# Substitutions in a nanobody against endodeoxyribonuclease RusA

The starting design is a nanobody modelled against endodeoxyribonuclease RusA from Sphingomonadaceae, lying against it with both CDR loops and framework.

Starting design: EVQLVESGGGLVQAGGSLRLSCVASGIDISDLLMAWYRQPPGNERDWVATIALDVTLYADSVKGRFTVSRDNAKNTLYLQMNSLEPEDTATYYCWDARDQIWGQGTLVTVSS

Target: MMEFSFTVPGVPVGKGRPRFVKATGRAYTPEKTASYESLIAYAASQAMRGAQPINAPIGIKVQAVFPIPASWTKKRKESAVWHTSKPDGDNILKALGDALNGIVWADDSQVARTSIAKVYGDVPGLHVFVEALGV

Structure prediction before any mutation:
Amino acid sequence: MMEFSFTVPGVPVGKGRPRFVKATGRAYTPEKTASYESLIAYAASQAMRGAQPINAPIGIKVQAVFPIPASWTKKRKESAVWHTSKPDGDNILKALGDALNGIVWADDSQVARTSIAKVYGDVPGLHVFVEALGV
Amino acid sequence: EVQLVESGGGLVQAGGSLRLSCVASGIDISDLLMAWYRQPPGNERDWVATIALDVTLYADSVKGRFTVSRDNAKNTLYLQMNSLEPEDTATYYCWDARDQIWGQGTLVTVSS
């Protein structure tokens, strides 16, 4: 698998993820608890279709699509293109990197190229494109 | 052929309840990541809720009022909508992450 894409439904967030959790020696399935990082991991796992993590340098391209707030004036809604509010793009990338470790790649140090765009748009979600580099 | 068909929309008064269904054919939804979106009149599509196995996530505007669930035996995704508000008026769509497809939508109108 040299390239693929996946979508994480929902308003993109850069917060609410648990801090990095070291192994405790016990494996528990969280009951109906959800976090954005868990959802990212699930979507990526589906896209991997059982493949092993990519063993190569990786490029990722991310489009974070936000809904236009219903409370905005008509004038503001009409000019809404670039999302320039929280969450910050680097916090979104951090959540993505933490969630994809061990699923898409072994270590996020393999990610050699990253781009992110935050926009308002018609399908809120996190749209992720992944490709192996230098083949 | 994969199809998603939403139903259960209609006119309901504020404070009322409604349950939407999304029947899938050509695909088994039991292990899929699926979502509900809605498109208010004259606006862009908004995300409402996501389900993956037993994990659920909701937009802040619907938390505590809406519940997403599925019945694997009927291959059907549900959205239970309680305490409806006029702002919930929209066409509701289900969405399948594997095929990235939409249903045709079902219109919900919430009157004052």

Residues are numbered sequentially along each chain, not by an antibody scheme. All structures and outcomes here come from computation and remain untested predictions.

The binder's Leu33, Ala35, Tyr37, Trp47 and Trp95 surround Pro9 in a target strand. CDR1 and CDR2 meet a target helix bearing Leu39, Tyr42, Ala43 and Gln46, while the framework reaches the target loop around Val123. Each step modifies the reference, the best design so far, which is initially the starting design.

## Step 1: Asp31→Pro + Thr50→Ser + Arg98→Thr

What happens when all three CDRs change together?

Result: The modelled interface improves greatly, and this becomes the reference. In CDR1, Pro31 keeps the backbone hydrogen bond to target Tyr42 and adds one to Gln46. In CDR2, Ser50 only grazes target Leu39, where threonine packed. In CDR3, Arg98 sat near target Arg49, whereas Thr98 makes no lasting contact. Relief of charge repulsion plausibly helps, but the substitutions' contributions cannot be separated.

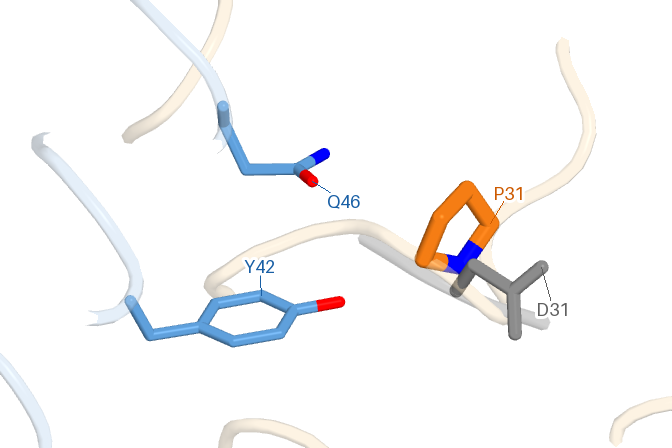
Asp31→Pro beside target Tyr42 and Gln46, with the old side chain gray, the new one orange and target residues blue. Dashes in these pictures mark polar contacts in a single prediction; a bond that most other predictions lack is treated as absent in the text.

## Step 2: Leu32→Val

Does a shorter side chain matter at this CDR1 position?

Result: Predicted affinity is essentially unchanged, so the reference stays. Both residues merely brush target Tyr42, suggesting that this side chain contributes little. A new backbone hydrogen bond between binder Arg45 and target Asp122 brings no evident benefit.

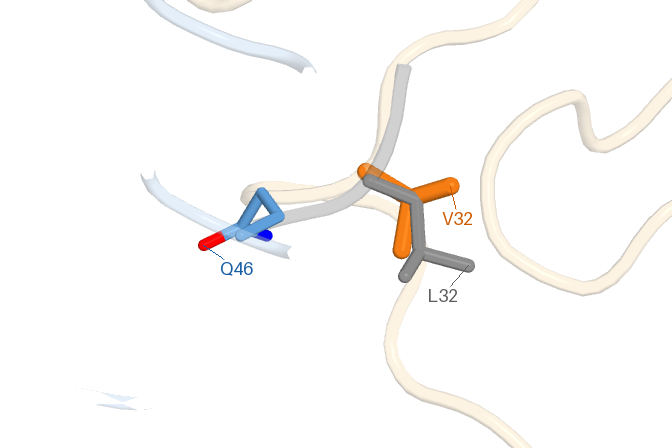
Leu32→Val with target Gln46.

## Step 3: Leu53→Phe

How does an aromatic ring fare in CDR2, beside target Tyr42?

Result: The modelled interface is about as good as before, and the reference stands. Leucine packs against Tyr42, while phenylalanine hardly reaches it. Neighbouring rings need not stack, and this contact appears dispensable.

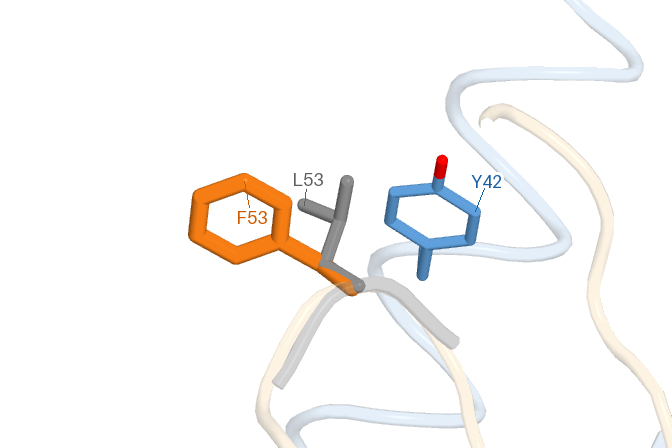
Leu53→Phe beside target Tyr42.

## Step 4: Ala35→Tyr

What does a large side chain do at the end of CDR1?

Result: Predicted affinity is much lower, and alanine stays. Its methyl group rests on target Pro9, whereas the tyrosine variant cannot be placed reliably on the target. The likely reason is that the ring has no room among the residues enclosing Pro9.

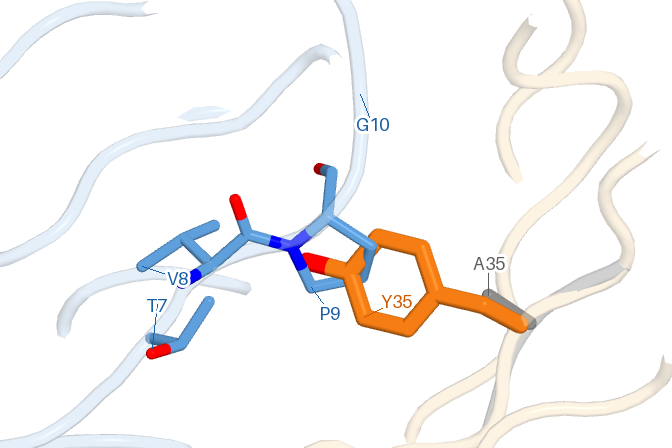
Ala35→Tyr, overlaid on the reference pose, with target Thr7, Val8, Pro9 and Gly10.

## Step 5: Pro31→Ser + Leu32→Gly + Ala35→Leu

What follows from remodelling CDR1 at three positions?

Result: The modelled interface deteriorates sharply, and none is kept. In the reference, Pro31 bonds through its backbone to target Tyr42 and Gln46, Leu32 skims Tyr42, and Ala35 meets Pro9. The variant has no dependable pose. Leu35 may crowd Pro9, serine and glycine may loosen the loop, or both.

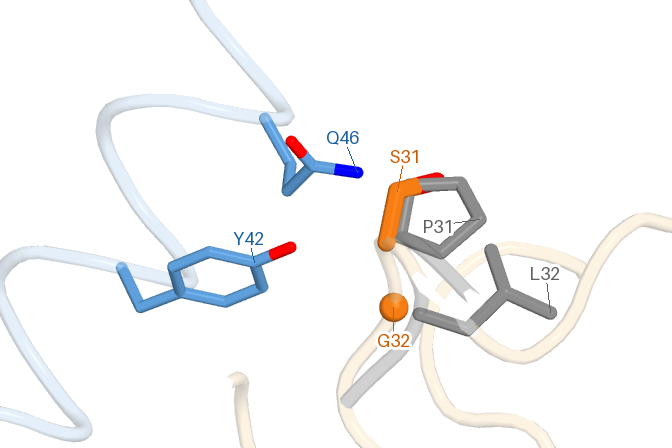
Pro31→Ser + Leu32→Gly, overlaid on the reference pose, with target Tyr42 and Gln46.

## Step 6: Thr98→Tyr

What is the effect of a longer side chain in CDR3?

Result: Predicted affinity falls a long way, so threonine remains. Unlike threonine, tyrosine engages the target, packing against Gln46 and hydrogen-bonding to Arg49. However, binder Ala97 loses its contact with target Pro9. The new peripheral contacts may pull CDR3 away from a more valuable central one.

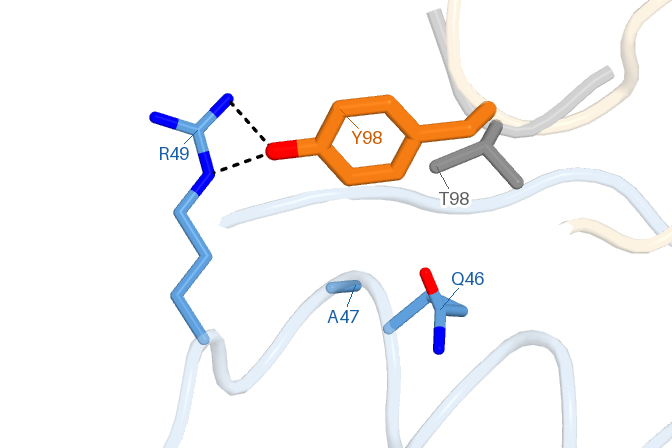
Thr98→Tyr with target Gln46, Ala47 and Arg49.

## Step 7: Ser50→Pro

How does proline behave at the start of CDR2?

Result: The modelled interface deteriorates markedly, and the substitution is dropped. Serine only lightly touches target Pro9, Gly10 and Leu39, while proline packs against Pro9 and Leu39, so the contacts do not explain the loss. Proline's restricted backbone and missing amide hydrogen may disturb the binder's strand.

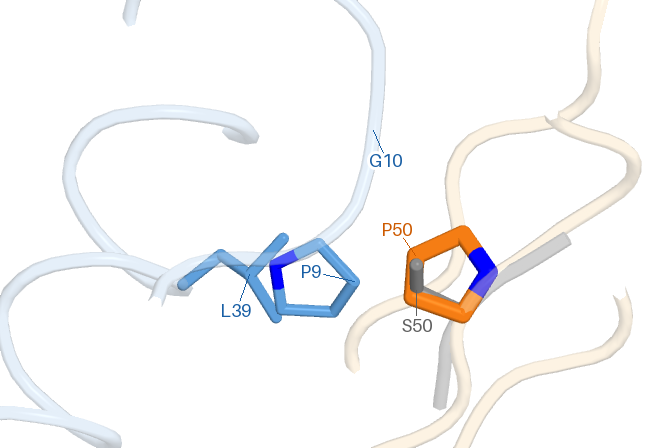
Ser50→Pro with target Pro9, Gly10 and Leu39.

## Step 8: Leu33→Ile

Does moving a side-chain branch matter in CDR1?

Result: Predicted affinity is higher, making this the new reference. Leucine at this stage packs against target Pro9 and Ala43, and isoleucine adds Leu39 and Tyr42. Its shape seems to suit the hydrophobic patch between strand and helix. CDR2 contacts also shift: binder Leu57 gains target Ser35, while binder Val55 leaves target Ser38 and Leu39.

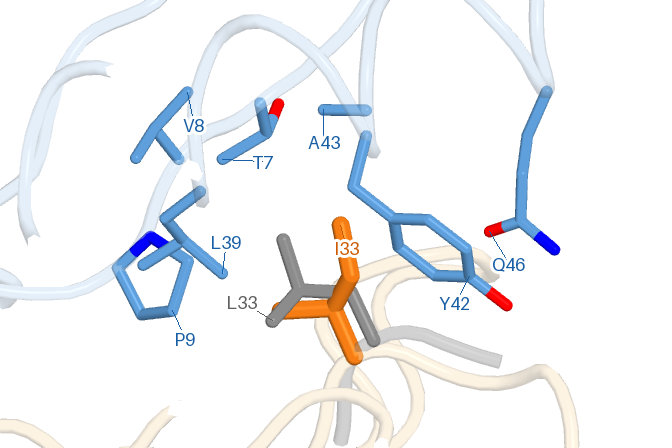
Leu33→Ile among target residues including Pro9, Leu39, Tyr42 and Ala43.

## Step 9: Ser50→Thr

What does restoring the original residue here do?

Result: The modelled interface improves, and threonine is carried forward. Serine's glancing contacts become packing against target Pro9 and Leu39, although binder Tyr37 loses a hydrogen bond to the backbone of target Gly10. The extra methyl probably fills space without proline's backbone penalty. This suggests that step 1 succeeded despite its serine.

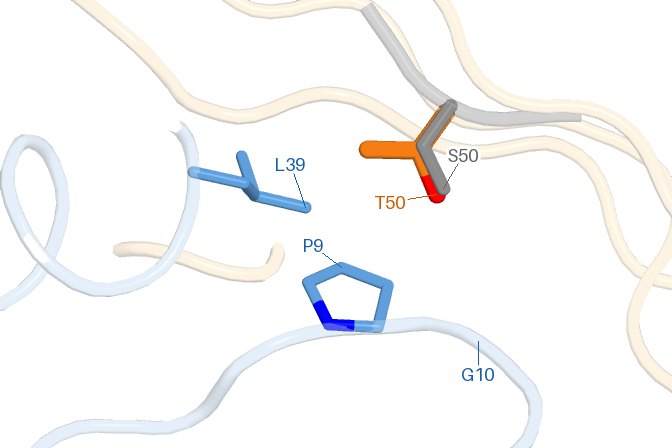
Ser50→Thr with target Pro9, Gly10 and Leu39.

## Step 10: Ala52→Thr + Leu53→Tyr + Leu57→Ile

How does CDR2 respond to these three substitutions?

Result: Predicted affinity is far lower, and the reference is retained. Positions 52 and 53 still pack against target Tyr42. Ile57 keeps target Ser35 and Leu39 but loses Tyr36. In the framework, Trp47 and Asp46 lose target Pro9 and Pro67 respectively, though Tyr37 regains its bond to target Gly10. The binder may sit differently, but no single substitution can be blamed.

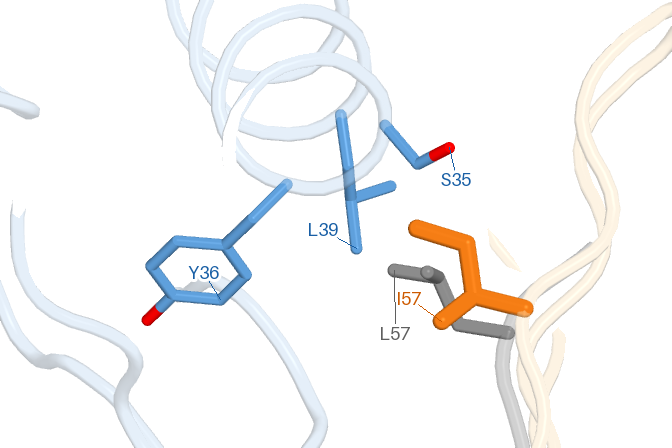
Leu57→Ile with target Ser35, Tyr36 and Leu39.

## Step 11: Pro31→Lys + Ile33→Met + Leu53→Gln

What do longer, flexible side chains do along the target helix?

Result: The modelled interface improves, and all three enter the reference. Lys31 preserves the backbone hydrogen bonds to target Tyr42 and Gln46, so these do not require proline. Met33 keeps target Pro9, Leu39 and Ala43 but gives up Tyr42, against which Gln53 packs as leucine did. Binder Thr50 gains a hydrogen bond to the backbone of target Pro9, and binder Val55 gains target Ser35 and Ser38. These gains may outweigh contacts lost by binder Glu44 and Leu57, but the credit belongs to the combination.

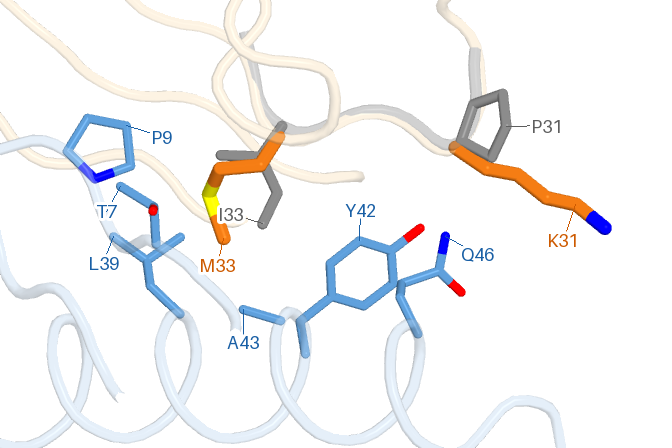
Ile33→Met + Pro31→Lys with target residues including Pro9, Leu39, Tyr42 and Gln46.

## Step 12: Ala97→Leu

What comes of enlarging this CDR3 residue over target Pro9?

Result: Predicted affinity drops steeply, so alanine is kept. Leucine retains Pro9 and adds target Thr7, but binder Trp47 loses its packing on Pro9 and binder Thr50 its hydrogen bond there. Binder Arg45 also stops packing against target Asp122. The extra bulk probably wedges the central contacts apart.

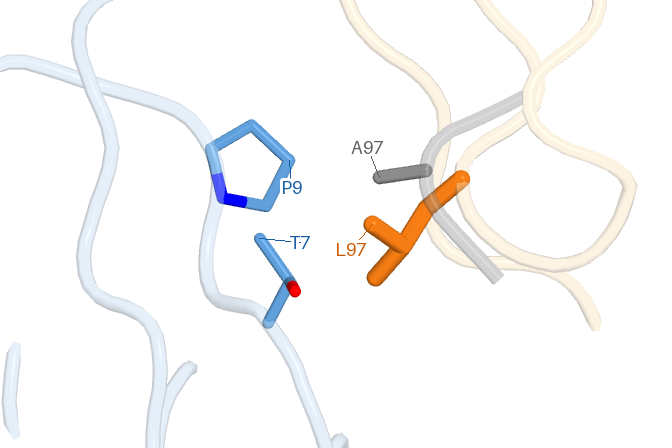
Ala97→Leu with target Thr7 and Pro9.

## Step 13: Thr50→Ile + Ala52→Val + Leu57→Ile

How do three β-branched hydrophobic residues fare in CDR2?

Result: The modelled interface deteriorates severely, and the set is discarded. No trustworthy pose emerges. The reference uses Thr50 at target Pro9 and Leu39, Ala52 at Tyr42, and Leu57 at Tyr36 and Leu39. Isoleucine cannot supply threonine's side-chain hydrogen bond, and the new shapes may clash, but the cause is unresolved.

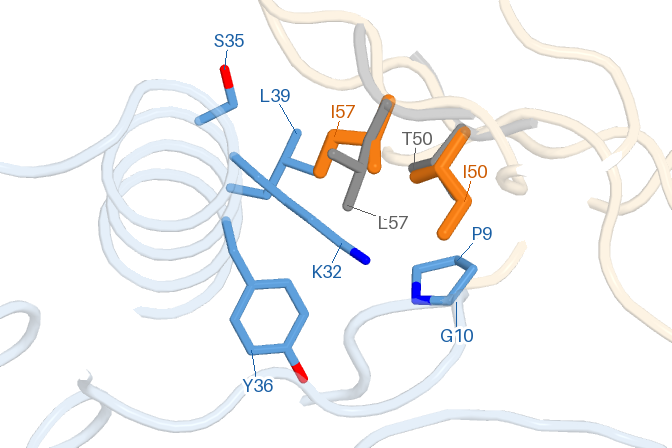
Leu57→Ile + Thr50→Ile, overlaid on the reference pose, with target residues including Pro9, Tyr36 and Leu39.

## Step 14: Ala52→Gly

Does one methyl group matter at this CDR2 position?

Result: Predicted affinity is lower, and the reference holds. Alanine packs against target Tyr42, whereas glycine scarcely touches Tyr42 or Leu39. Binder Val55 also loses target Ser38. The methyl probably provides useful packing, and glycine may make the loop more mobile.

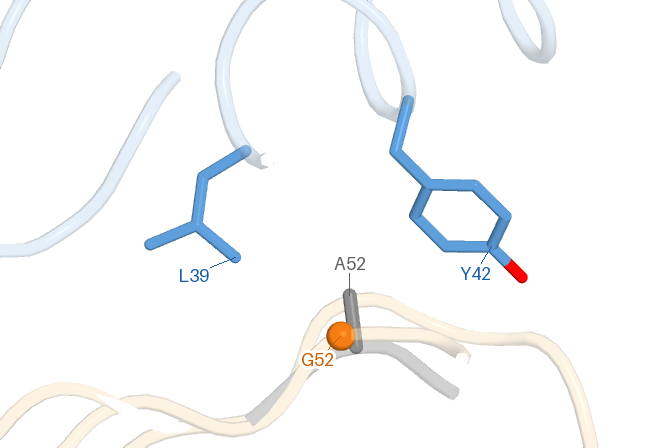
Ala52→Gly with target Leu39 and Tyr42.

## Step 15: Ala35→Ser + Thr50→Ile + Leu57→Phe

What happens when a hydroxyl is added in CDR1 and bulk in CDR2?

Result: The modelled interface becomes much poorer, and none is adopted. The variant lacks a credible pose. Ser35 puts a polar group where alanine meets target Pro9, Ile50 removes the hydroxyl beside that residue, and Phe57 enlarges the side chain facing target Tyr36 and Leu39. Ile50 recurs from step 13, which makes it suspect, though it is never tested alone.

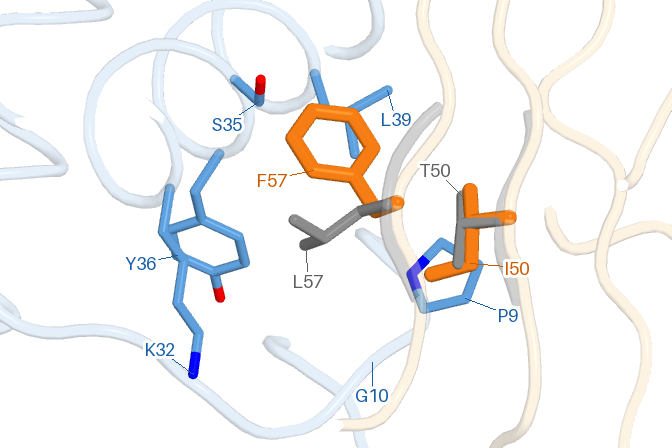
Leu57→Phe + Thr50→Ile, overlaid on the reference pose, with target residues including Pro9, Tyr36 and Leu39.

## The final design

The best design comes from step 11 and differs from the start by Asp31→Lys + Leu33→Met + Leu53→Gln + Arg98→Thr. Its modelled interface is confidently placed and greatly improved.

Final design: EVQLVESGGGLVQAGGSLRLSCVASGIDISKLMMAWYRQPPGNERDWVATIAQDVTLYADSVKGRFTVSRDNAKNTLYLQMNSLEPEDTATYYCWDATDQIWGQGTLVTVSS

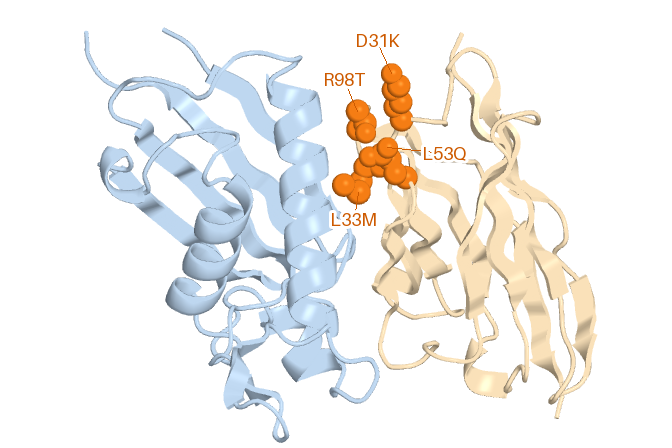
The final complex, with the target pale blue, the binder pale orange and side chains that differ from the start as orange spheres.

## What this target wants

The predictions favor a snug enclosure of target Pro9: alanine at binder positions 35 and 97, with aromatic Tyr37, Trp47 and Trp95 around them, though these aromatics are never varied. Position 33 suits a hydrophobic residue spanning target Pro9, Leu39 and Ala43, such as isoleucine or methionine. Position 50 favors threonine, which can both pack and hydrogen-bond.

Along the target helix, the best models keep backbone hydrogen bonds from binder position 31 to target Tyr42 and Gln46, binder Ala52 against Tyr42, and binder Leu57 against Tyr36 and Leu39. Binder positions 32 and 53 appear more tolerant. Near target Arg49, a small neutral residue seems preferable at binder position 98.

The predictions argue against bulk at binder positions 35, 97 and 98, proline at 50, glycine at 52, and any added contact that costs the hold on target Pro9.